The target is the sporulation protein YqfC from Bacillota, possibly a single domain of it: MDLRRGVSEALDLPKEIMLDLPLISLMGREEITIENHKGILTYGEESIRIGTKAGTLCIRGEDLGLKQLTTDVLVITGKVVALEFLT

The starting binder is a nanobody: QVQLVESGGGLVQAGGSLRLSCAASGFTSSYAIYHWYRQAPGKEREWVAAIWTVKGITHYADSVKGRFTISRDNAKNTVYLQMNSLKPEDTAVYYCNVLLQVSPGDVRRYWGQGTQVTVSA

The site combines two stretches of the target. One runs from a loop at H37–I40 into a strand at L41–Y43, and the other from a strand at L66–L69 into a loop at T70–T71. All three of the nanobody's CDRs reach this surface, as does its framework residue W47. Numbering is sequential along each chain and follows no antibody scheme. Nothing here is measured: every structure and outcome is a prediction.

The first trial is V107A, and the computed verdict is a loss. The binder's V107, in CDR3, lies against target L66 and Q68. With alanine there is no reliable placement to inspect, but removing two methyl groups probably leaves that strand poorly covered.

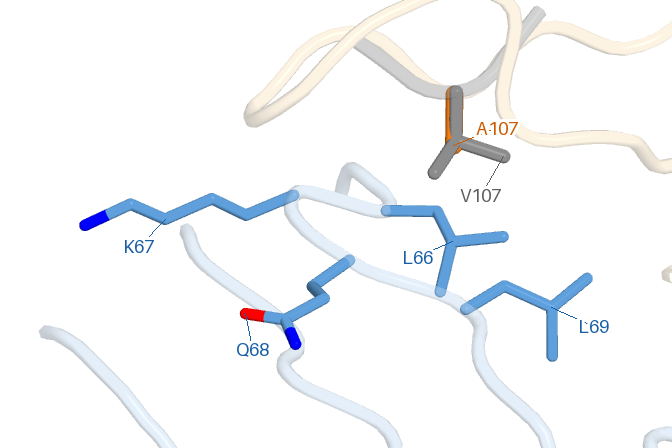
V107A beside target L66, Q68 and L69, with the old side chain gray, the new one orange and target residues blue. In every panel, a dashed line is a polar contact in that particular model; the text goes by what most predictions agree on, which may be fewer bonds.

With H35Y, modelled binding drops sharply. H35, in the binder's CDR1, hydrogen-bonds to the backbone of target I40 and L41 and rests against L41. The variant has no dependable pose. Tyrosine is longer and presumably cannot put its polar group where the imidazole makes those bonds.

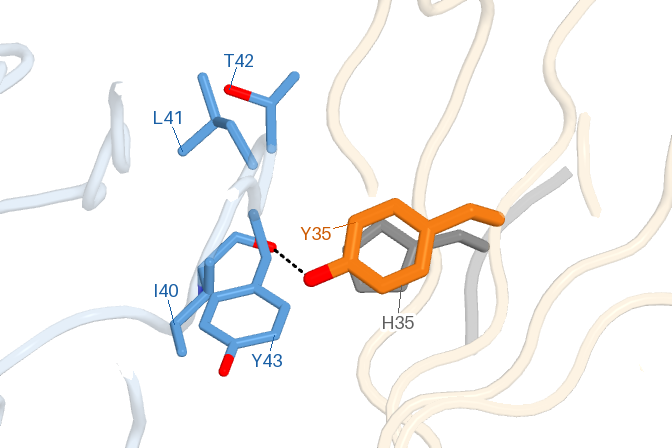
H35Y with target I40, L41, T42 and Y43.

W52Y+L99F is predicted to reduce affinity. The binder's W52 spans both target loops, touching H37–G39 and L69–T71, while its L99 sits against target I40, Y43 and L66. One swap shrinks a broad ring and the other enlarges an aliphatic side chain. The complex becomes uncertain, and neither swap can be singled out.

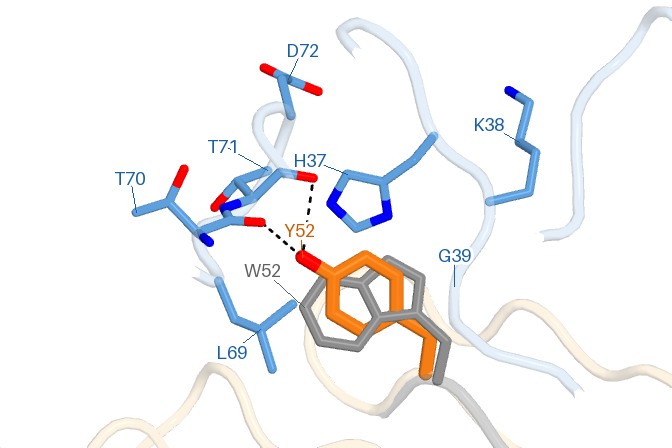
W52Y with target H37–G39 and L69–D72.

G105D comes out about level with the running best in the model. The binder's G105 only grazes target K67, whereas aspartate packs against it, and binder Q101 and D106 gain hydrogen bonds to the K67 backbone. An acid beside a lysine looks attractive, but no salt bridge appears and the extra contacts bring no clear benefit. Glycine stays.

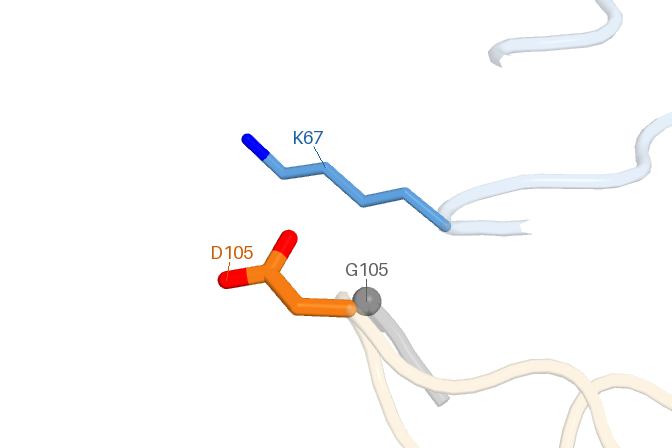
G105D next to target K67.

Edited by L99V, the binder is expected to bind less strongly. No trustworthy pose emerges. Valine is a carbon shorter and branches nearer the backbone, so it probably falls short of the hydrophobic patch at target I40, Y43 and L66.

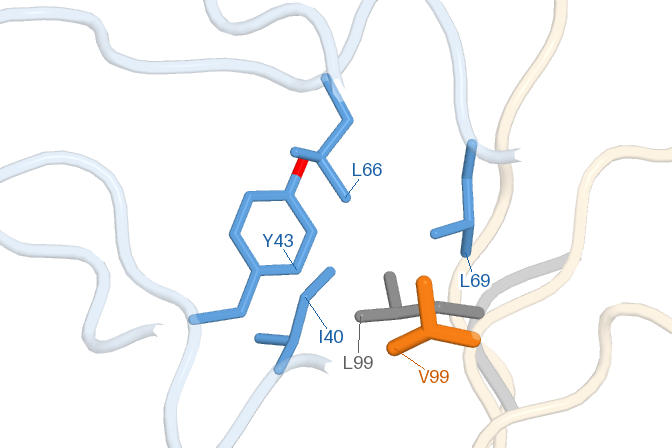
L99V facing target I40, Y43, L66 and L69.

For L99Y, predicted affinity falls steeply, again without a settled complex. Tyrosine brings a rigid ring and a hydroxyl to the same patch. Since both a smaller and a larger residue do worse, leucine's size and shape seem to matter.

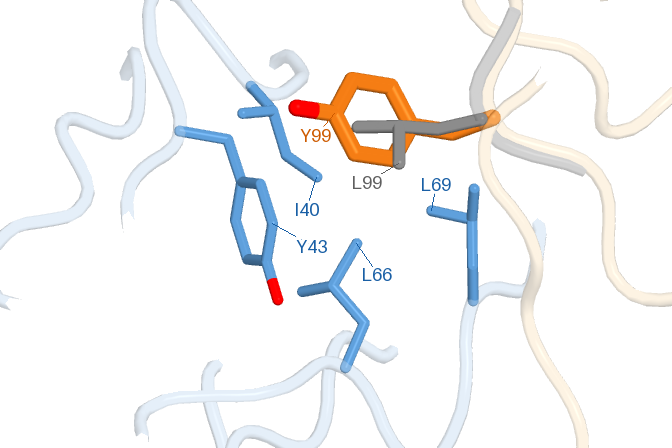
L99Y facing target I40, Y43, L66 and L69.

I33L+K55T is computed as a large loss. The binder's I33 bridges the two target stretches at G39, I40 and L69. Its K55 forms a salt bridge with target D72, though it also lies near the like-charged target K38. The swaps move a branch point and remove a charge, and with no credible pose their effects cannot be separated.

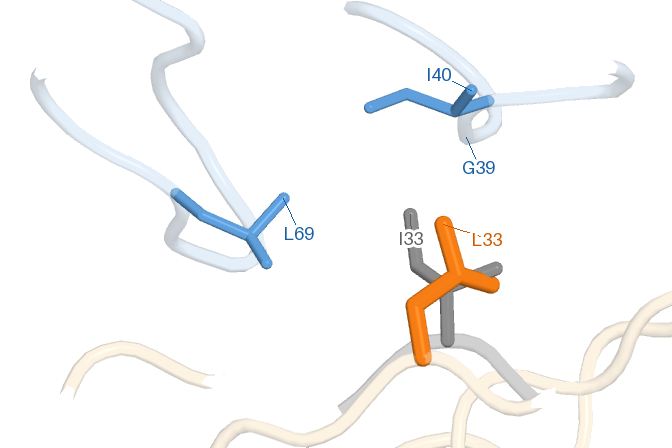
I33L with target G39, I40 and L69.

With Q101M+V107I, modelled binding drops a long way. The binder's Q101 hydrogen-bonds to the backbone of target L69, which methionine's side chain cannot reproduce, and isoleucine adds bulk against target L66 and Q68. The model cannot place the variant with confidence, and either swap could be responsible.

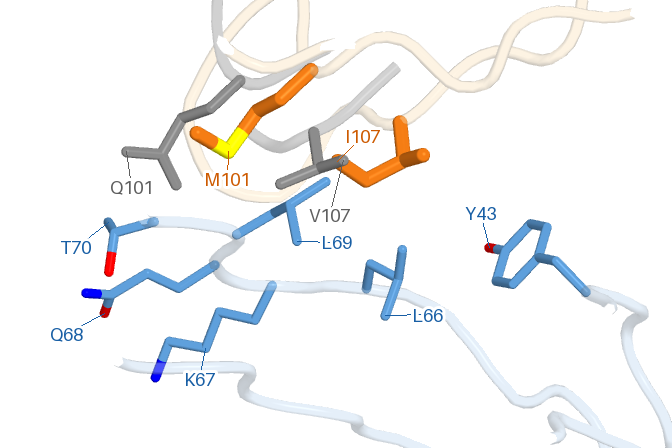
Q101M+V107I along target L66–T70, with Y43.

I57Y is predicted to enhance affinity greatly, and it becomes the running best. Binder position 57, in CDR2, packs on target K38 before and after. A flat ring may cover the lysine's long aliphatic stem better and interact with its charge. The contacts alone do not explain so large a gain, especially as binder Y31 loses target T71 and binder L99 loses target L66.

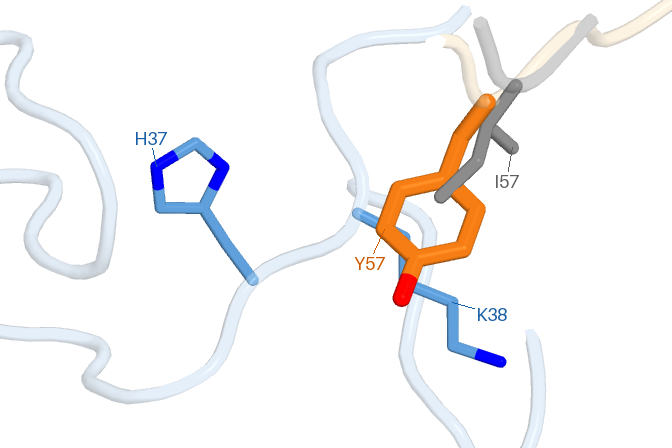
I57Y beside target H37 and K38.

Against this new running best, K55G is far worse in the model. It removes the binder's salt bridge to target D72, and no convincing pose remains. The lost charge pair is a plausible cause in this setting, though glycine may also loosen CDR2.

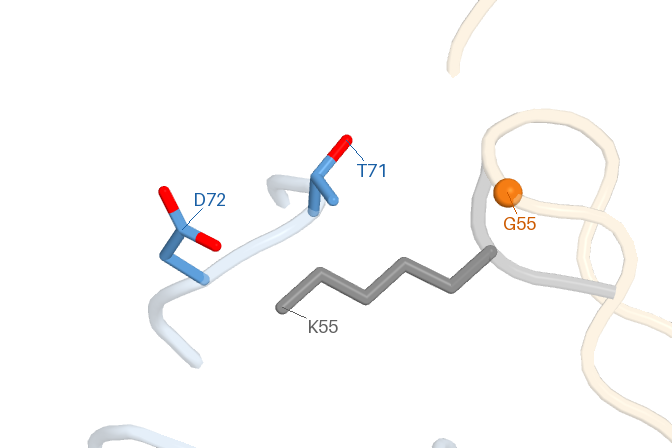
K55G near target T71 and D72.

With V107S, the binder is expected to bind much less strongly. Serine keeps the contact with target L66 but loses Q68. Elsewhere, binder H35 gives up its bond to the target L41 backbone, and binder Y31 trades target L69 for T71. Together with the alanine result, this suggests that position 107 needs valine's nonpolar bulk.

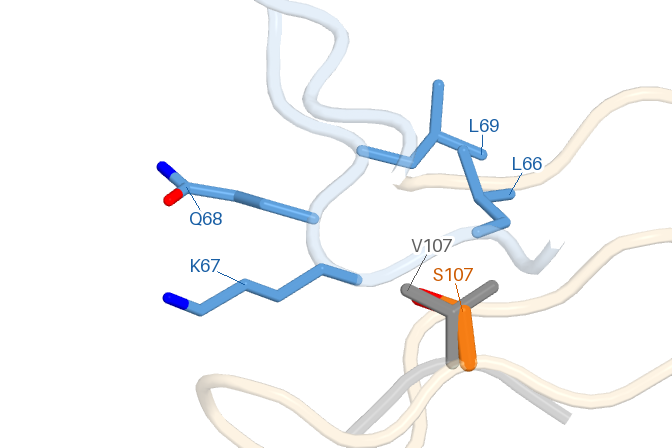
V107S along target L66–L69.

For V54L, predicted affinity falls heavily. Both side chains at this CDR2 position touch target T71, but the surroundings shift. Binder W52 loses target L69 and T70, and binder Y31 moves from target L69 to T71. New contacts from binder L99 and V107 to target L66 and L69, respectively, do not compensate. The longer side chain may nudge its neighbours off the target loop.

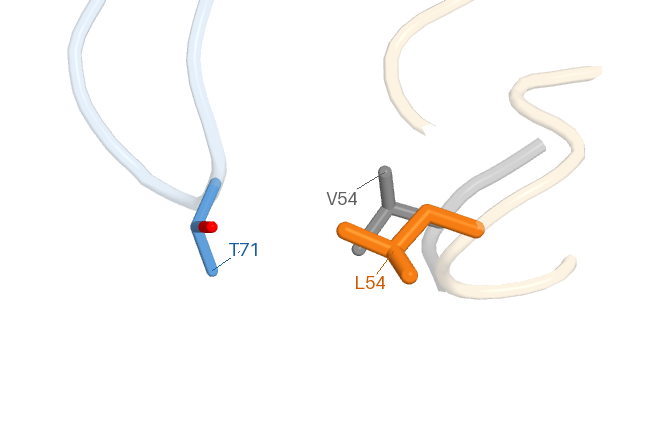
V54L against target T71.

W52D+K55G is a computed gain and is carried forward with Y57. The binder gives up the tryptophan's broad footprint and the salt bridge to target D72, and neither new residue makes a lasting target contact. However, binder Y57 now hydrogen-bonds to target K38, and binder Y31 gains target H37 and T71. Binder L99 loses target I40, and binder Q101 stops packing on target L69.

Removing the indole may let Y31 and Y57 settle against the loops, and a more negative CDR2 may suit the target's K38. K55G alone was strongly unfavorable, so its effect depends on position 52. W52D is not tested alone, so the gain belongs to the pair.

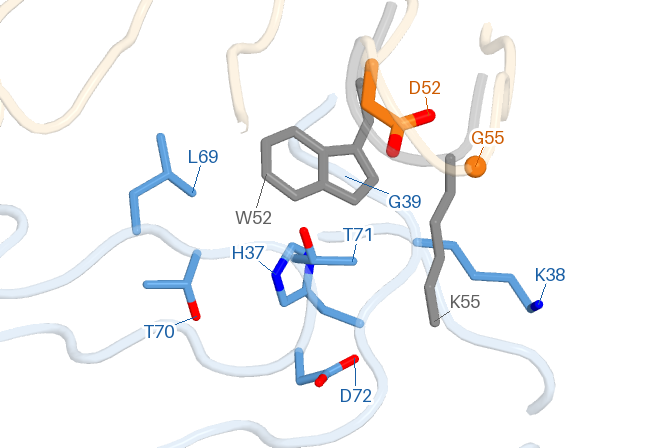
W52D+K55G with target H37–G39 and L69–D72.

With V54L+H59Y, modelled binding drops. The binder's Y59 keeps histidine's bond to the target K38 backbone and its packing on L41, and adds packing on K38 and G51. Binder V107 also picks up target K67, while binder L54 only brushes T71. Leucine at 54 was costly on the earlier background, which makes it a suspect, but the effect of Y59 remains unknown.

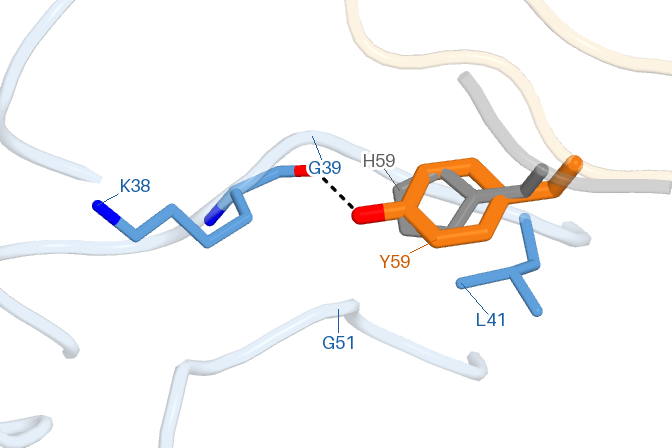
H59Y with target K38, G39, L41 and G51.

L99V, now on the Y57, D52 and G55 background, is again predicted to reduce affinity. Here the binder's leucine touches target Y43, L66 and L69, and valine retains only L69. This supports the idea that valine is too short to bridge the two strands.

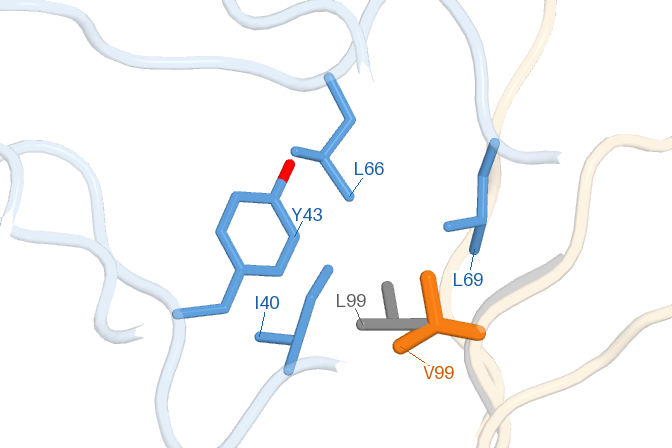
L99V with target I40, Y43, L66 and L69.

G105D+V107I is far worse than the running best in the model. The binder's D105 merely skims target K67, as glycine does. Its I107 keeps target L66, Q68 and L69 and adds K67, while binder Q101 loses its packing on Q68. Because G105D was neutral earlier, crowding by isoleucine is a reasonable guess, though that swap is never isolated.

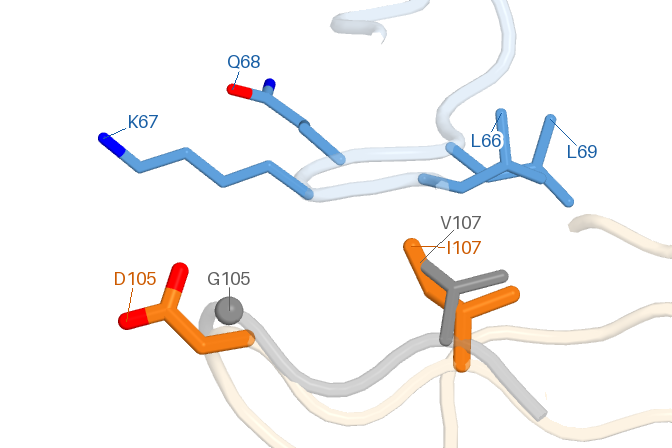
G105D+V107I along target L66–L69.

With H35L, the binder is expected to bind far less strongly, and its placement becomes unreliable. Leucine is close to histidine in size, but its side chain cannot hydrogen-bond to the backbone of target I40 and L41. Taken with the tyrosine result, this suggests a need for both polarity and the proper reach.

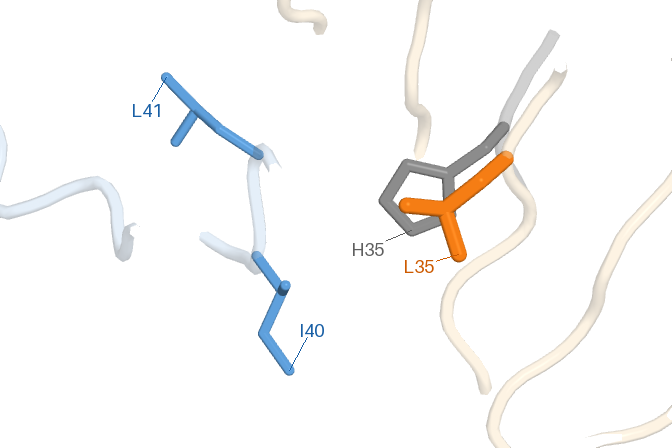
H35L beside target I40 and L41.

The best design overall carries W52D+K55G+I57Y: QVQLVESGGGLVQAGGSLRLSCAASGFTSSYAIYHWYRQAPGKEREWVAAIDTVGGYTHYADSVKGRFTISRDNAKNTVYLQMNSLKPEDTAVYYCNVLLQVSPGDVRRYWGQGTQVTVSA

It is predicted to bind far better than the start, with moderate confidence in the modelled interface.

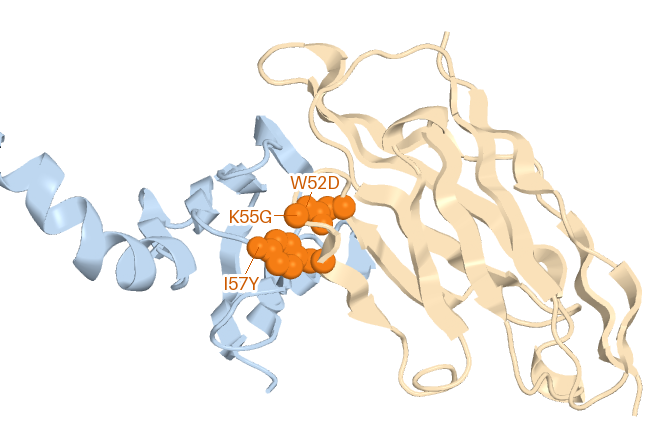
The final complex, with the target pale blue, the binder pale orange and the side chains that differ from the start as orange spheres.

The predictions favor a binder that hydrogen-bonds to this target's exposed backbone and fits its hydrophobic patch closely. Binder H35 bonds to target I40 and L41, W47 to L41, H59 to K38, Q101 to L69 and R109 to Y43. Of these, only H35 is varied alone, and neither replacement is tolerated. Over the target's Y43, L66 and L69, the model prefers the binder's mid-sized aliphatic residues L99 and V107, with I33 alongside.

At the target loops, the predictions favor binder Y57 against K38, V54 against T71, and Y31 reaching across both loops, with D52 and G55 introduced together. They argue against shrinking 99 or 107, putting tyrosine at 99, lengthening 54, or replacing K55 with glycine while W52 remains. Extra contacts are a poor guide here, since several variants add them without any predicted gain.